The target was the sulfurtransferase complex subunit TusB from Gammaproteobacteria.

Target sequence: MTGRVHVLSKAPDHPRHQRCLTMLGPGDTLVLTATALKRLAHREPLDGVQAGRILALTEAPENLTLPPGCTAITHAAFVEQVLTAHQPVFW

Starting nanobody, numbered sequentially along the chain: QVQLQESGGGLVQAGGSLRLSCAASRSISGFSKMNWYRQPPGMQRELVATITRSGSIDYADSVKGRFTISRDRARNTVYLQMNSLKPEDTGVYYCNALRSEEDLGLVDSYWGQGTQVTVSS

In silico complex, binder last:
Amino acid sequence: MTGRVHVLSKAPDHPRHQRCLTMLGPGDTLVLTATALKRLAHREPLDGVQAGRILALTEAPENLTLPPGCTAITHAAFVEQVLTAHQPVFW
Amino acid sequence: QVQLQESGGGLVQAGGSLRLSCAASRSISGFSKMNWYRQPPGMQRELVATITRSGSIDYADSVKGRFTISRDRARNTVYLQMNSLKPEDTGVYYCNALRSEEDLGLVDSYWGQGTQVTVSS
């Protein structure tokens, strides 16, 4: 895996939220967690997001509207499958 | 890959009925949940009805008693029977399926293209 994993916890109105999105490329994985998940309630939540994989970190995927191109992942799976790869960038 | 195709939308007078169908390209027995959403003009998509693998069913308050979700596993199809339609029910209706990979801790989401429902007063 040559891309980076970006873990974004800041809400959509936080400056680091948009800054994170500007750093993404097609080989990267974006992980939305905590208040960043509020982005999924937007009309076009993945517009302008250039990551090759987009994950929503949640134990309750039924409480989210998962748009095309977004996969929900549990915390356990996130630890085992994502954090065992390259060291992620936290935002 | 899973493909979902909605059909059955159209123009109907208030008080009328429509039946929406969602045909899946693969067995629907593999989905943990199937949903109907709708998107009214200029608004966000909203959940309308849910049916789980086990057969549990839930509805948005605005459609309870008027809409019925059902499925036909042999035809890989989920239905939404919409009765007593109101102008407020106007929108694009989307079929959505969740596939849970329990041993991998992943949930994938699949969407159809949508079918237009227009309810005239």

Every structure and every verdict on binding here came from computation, not measurement.

The first step was G105->E in the binder's CDR3, where the glycine shared a backbone-to-backbone hydrogen bond with target T74. In the prediction, this substitution seemed to hurt binding, and the starting design remained the incumbent, the best so far. The variant could not be placed reliably on the target. Glycine fits tight spaces and unusual backbone angles, and either property may have mattered.

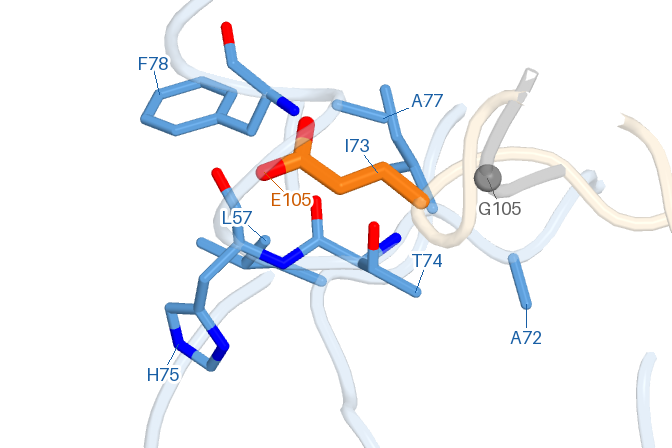
G105->E overlaid on the earlier pose near target T74 and A77, with the old residue gray, the new one orange and target residues blue. Here and below, any dashes link polar atoms that lie close in one sampled model; the text counts only contacts that most of the models share.

Step 2 was V107->P, also in CDR3. The valine lay against target P61 and paired its backbone with that of target A72. The substitution was expected to lower affinity and was dropped. No dependable pose emerged, plausibly because proline lacks an amide hydrogen and restricts the backbone, both awkward for strand-like pairing.

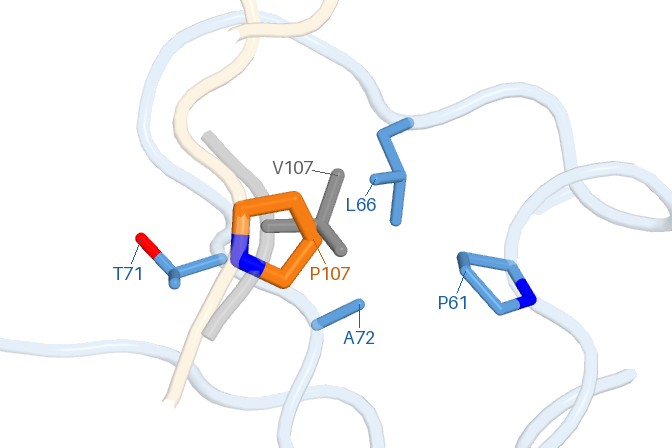
V107->P overlaid on the earlier pose beside target P61 and A72.

Step 3 made K33->R in CDR1, where the lysine only grazed target E62. This left the binder's predicted hold far tighter, and the variant became the incumbent. The arginine packed against E62. Since both residues are positive, the gain probably came from arginine's longer reach and broad guanidinium group.

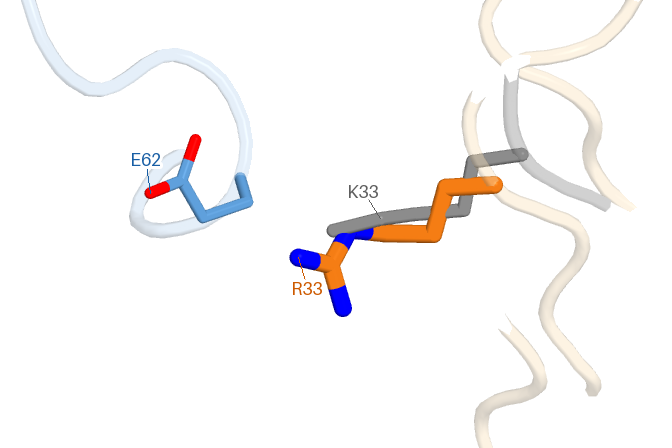
K33->R beside target E62.

Step 4, L104->K, changed a CDR3 residue whose backbone hydrogen-bonded to target Q81. The variant was predicted to bind more tightly than the incumbent and replaced it. Lysine kept the same bond, so the contacts did not explain the gain; a charged side chain may simply have suited an exposed spot.

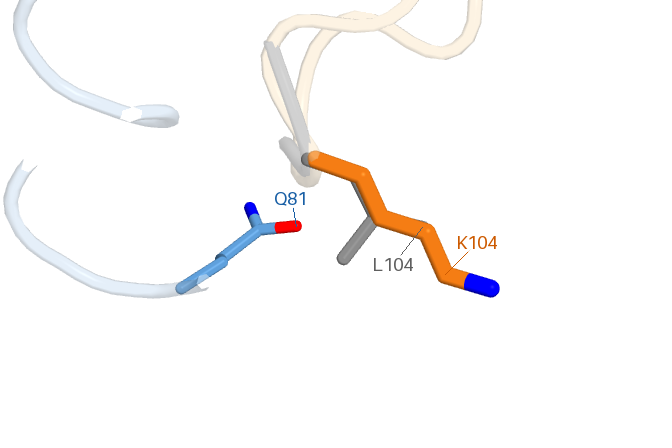
L104->K beside target Q81.

Step 5 was L106->F, at a CDR3 leucine resting on target T71 and I73. Modelled association was disfavored relative to the incumbent, so leucine stayed. The phenylalanine touched both residues and also reached target Q81. The rigid ring perhaps fitted less comfortably, a reminder that added contact need not mean a better fit.

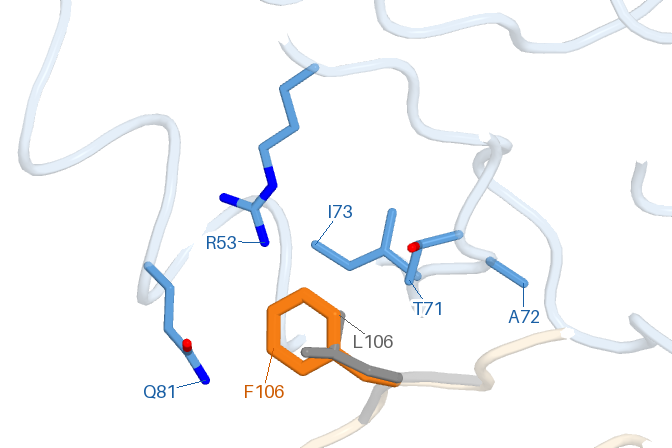
L106->F among target T71, I73 and Q81.

Step 6, G105->D, returned to the glycine paired with target T74. By computation it seemed to hurt binding badly, and it was discarded. No trustworthy pose was found, suggesting that a shorter acidic side chain was no substitute for glycine either.

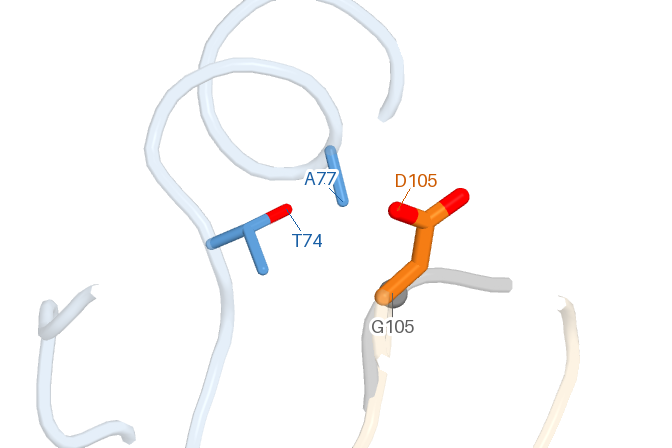
G105->D near target T74 and A77.

Step 7 made V107->T, at the valine contacting target P61 and A72. It was expected to raise affinity and entered the incumbent. Threonine preserved both the packing and the backbone bond, while binder L98 gained contact with target E62. Being branched like valine, it probably maintained the local shape, though its hydroxyl had no evident partner on the target.

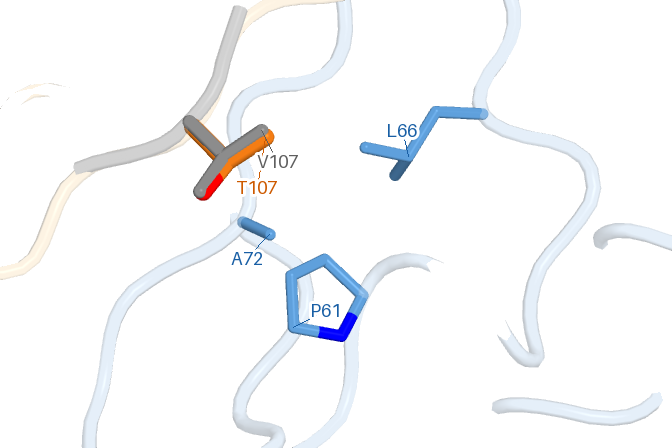
V107->T beside target P61, L66 and A72.

Step 8 was D108->N in CDR3, where the aspartate hydrogen-bonded to target T71. The predicted hold stayed about as it was, and the incumbent stood. Asparagine kept that bond; elsewhere, binder Y37 gained a hydrogen bond to target T65 and binder L98 lost touch with target E62. The negative charge appeared dispensable.

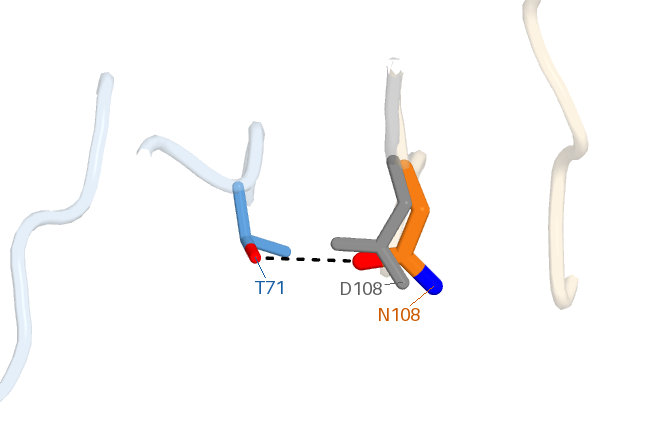
D108->N beside target T71.

Step 9, E102->P, altered a CDR3 residue with no lasting target contact. The variant was predicted to bind about as well as the incumbent and was not adopted. Proline likewise stayed clear of the target, and this part of the loop apparently tolerated its rigidity.

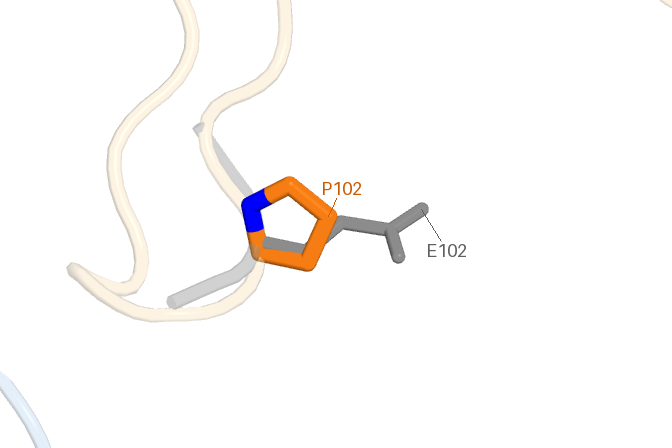
E102->P, with no target residue close enough to draw.

Step 10 combined E101->D and D108->F in CDR3. Binder E101 had no persistent contact, while D108 hydrogen-bonded to target T71. Computed association was favored over the incumbent, and both substitutions were carried forward. D101 remained out of contact, whereas F108 packed against T71. Binder W111 gained packing with target L66, and binder L98 lost its contact with target E62. A ring covering threonine's methyl group could have helped, but neither substitution was tested alone, so neither could take the credit.

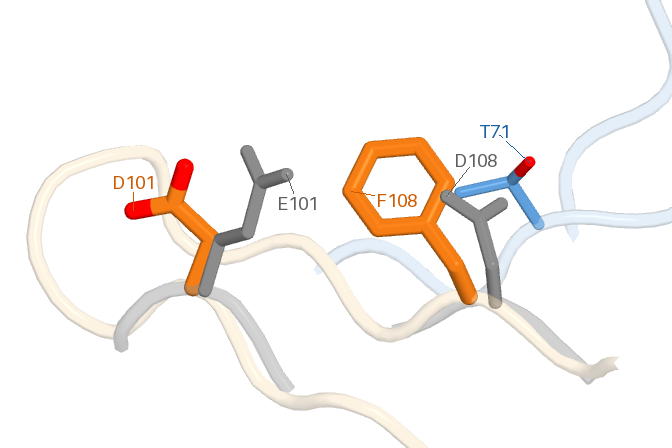
D108->F and E101->D, with target T71.

Step 11 was S54->G, at a CDR2 serine that did not steadily engage the target. It seemed not to matter for predicted binding, and serine was retained. Glycine made no lasting contact either, as fitted a position outside the interface.

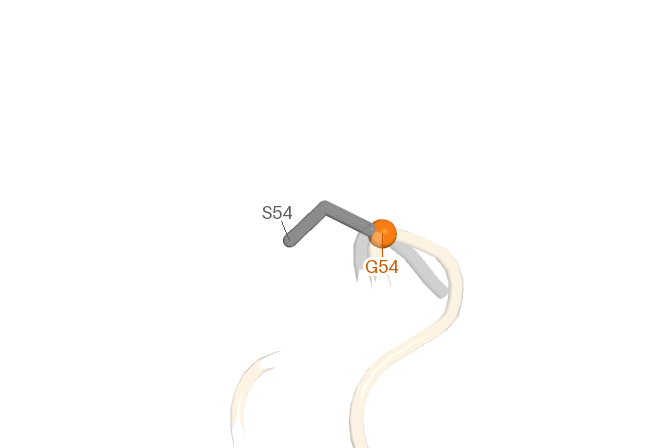
S54->G, with no target residue near enough to show.

Step 12, G105->R, replaced the glycine bonded to the backbone of target T74. It was expected to lower affinity sharply and was rejected. The variant had no reliable pose. With both positive and negative side chains disfavored, the sign of the charge was unlikely to be the problem.

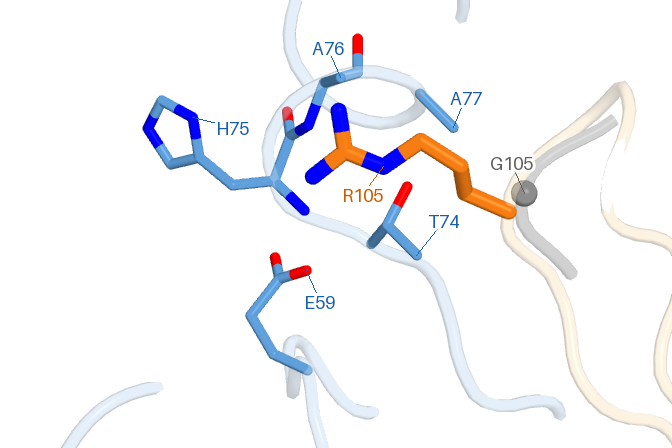
G105->R overlaid on the earlier pose near target E59, T74 and A77.

Step 13 made T107->D, where the threonine lay on target P61 and paired with target A72. This left the modelled hold far looser, and threonine stayed. No convincing placement was found. Aspartate lacks threonine's branched shape and methyl group, and its charge was probably costly beside the nonpolar proline ring.

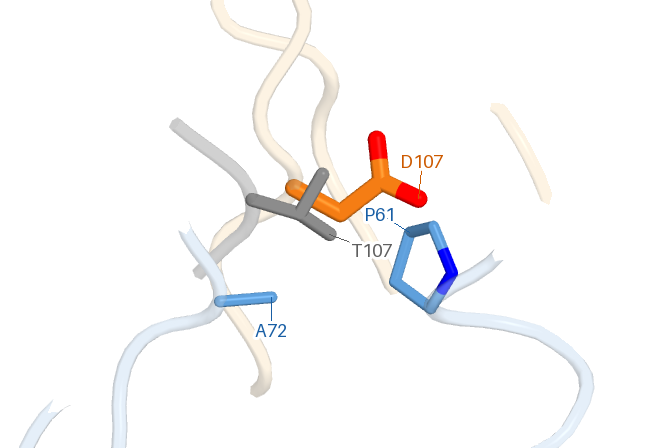
T107->D overlaid on the earlier pose beside target P61 and A72.

Step 14 was R33->S, at the arginine resting against target E62. The variant was predicted to bind much less tightly than the incumbent and was set aside. Its pose was uncertain. Short, neutral serine presumably could neither reach the glutamate nor complement its charge.

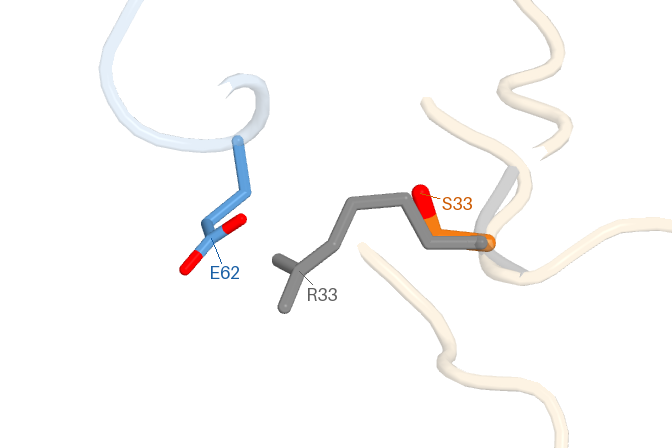
R33->S overlaid on the earlier pose beside target E62.

Step 15, G105->Y, put an aromatic residue at the glycine paired with target T74. Predicted association was strongly disfavored, leaving the incumbent in place. Tyrosine kept the backbone bond and leaned on target A77, but the binder shifted: its K104 lost the bond to target Q81, and its W111 lost packing with target L66. Making room for a side chain apparently disturbed contacts on either side.

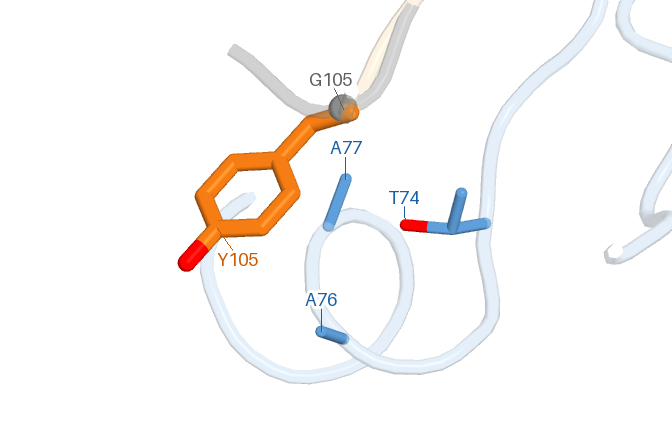
G105->Y beside target T74, A76 and A77.

Step 16 was S109->Y in CDR3. The serine nestled against target L66 and hydrogen-bonded to its backbone. The substitution seemed to hurt computed binding severely and was not kept. No credible pose remained, probably because tyrosine carries its hydroxyl too far out to replace that bond and needs much more room.

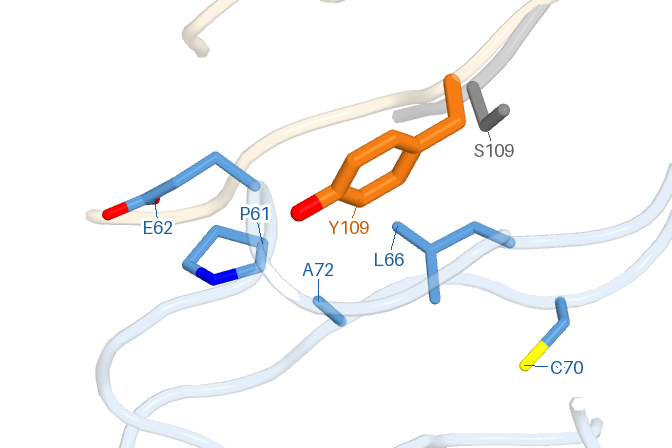
S109->Y overlaid on the earlier pose among target P61, L66 and C70.

Step 17 made G105->F, again at the backbone partner of target T74. It was expected to lower affinity greatly, and glycine stayed. The variant could not be positioned with confidence. Acidic, basic and aromatic replacements had all fared worse, pointing to a need for glycine's small size or backbone freedom.

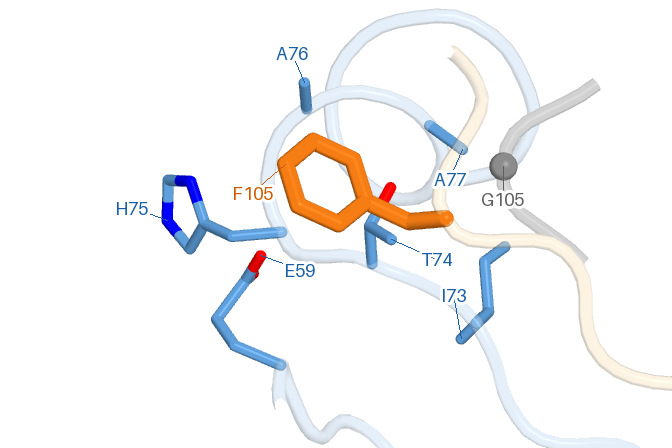
G105->F overlaid on the earlier pose near target I73, T74 and A77.

Step 18 was K104->F, at the lysine whose backbone bonded to target Q81. It left the predicted hold much looser, and the incumbent was unchanged. There was no dependable pose to explain why. Lysine had outperformed both leucine and phenylalanine, which suggested a preference for a polar or positive side chain.

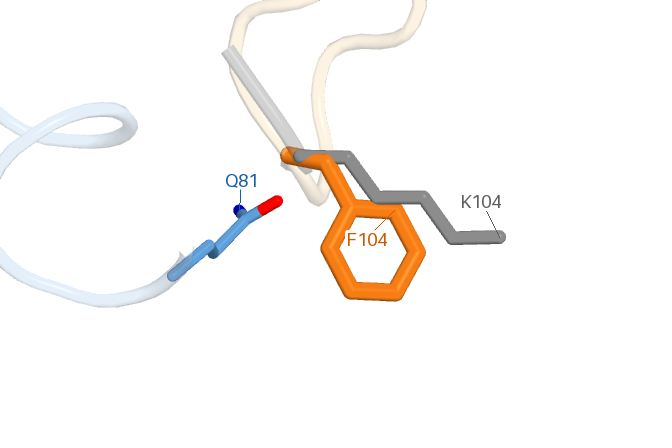
K104->F overlaid on the earlier pose beside target Q81.

The best design overall was the incumbent from step 10, carrying K33->R, E101->D, L104->K, V107->T and D108->F. It was predicted to bind far better than the start, and its interface was modelled with confidence.

Final sequence: QVQLQESGGGLVQAGGSLRLSCAASRSISGFSRMNWYRQPPGMQRELVATITRSGSIDYADSVKGRFTISRDRARNTVYLQMNSLKPEDTGVYYCNALRSDEDKGLTFSYWGQGTQVTVSS

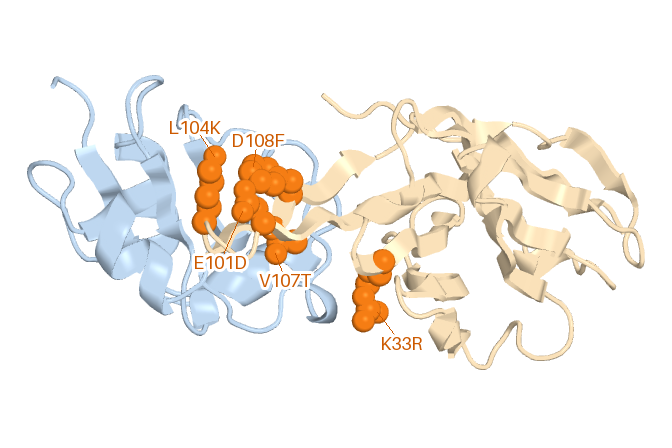
The final complex, with the target pale blue, the binder pale orange and side chains that differ from the start as orange spheres.

Taken together, the predictions favored a CDR3 lying along the target's strand and the adjoining loop, with the backbones of binder residues 104, 105 and 107 bonded to target Q81, T74 and A72, respectively. In the binder they preferred lysine to hydrophobic residues at 104, glycine at 105, leucine at 106 against target T71 and I73, and a small branched residue at 107, best threonine, against target P61. Binder position 108 accepted either a hydrogen-bonding group or, alongside D101, an aromatic ring over target T71, while the small S109 suited target L66.

Outside CDR3, the predictions favored arginine at binder position 33, facing target E62. The framework also contributed, with Y37 on target T65, Q44 on target R43 and W111 on target T65, L66 and P68, although no alternatives were tested there. The substitutions at binder positions 54 and 102 made little difference. What the predictions disfavored in the binder was every side chain tried at 105, aromatic bulk at 104, 106 or 109, proline or aspartate at 107, and a short, neutral residue at 33.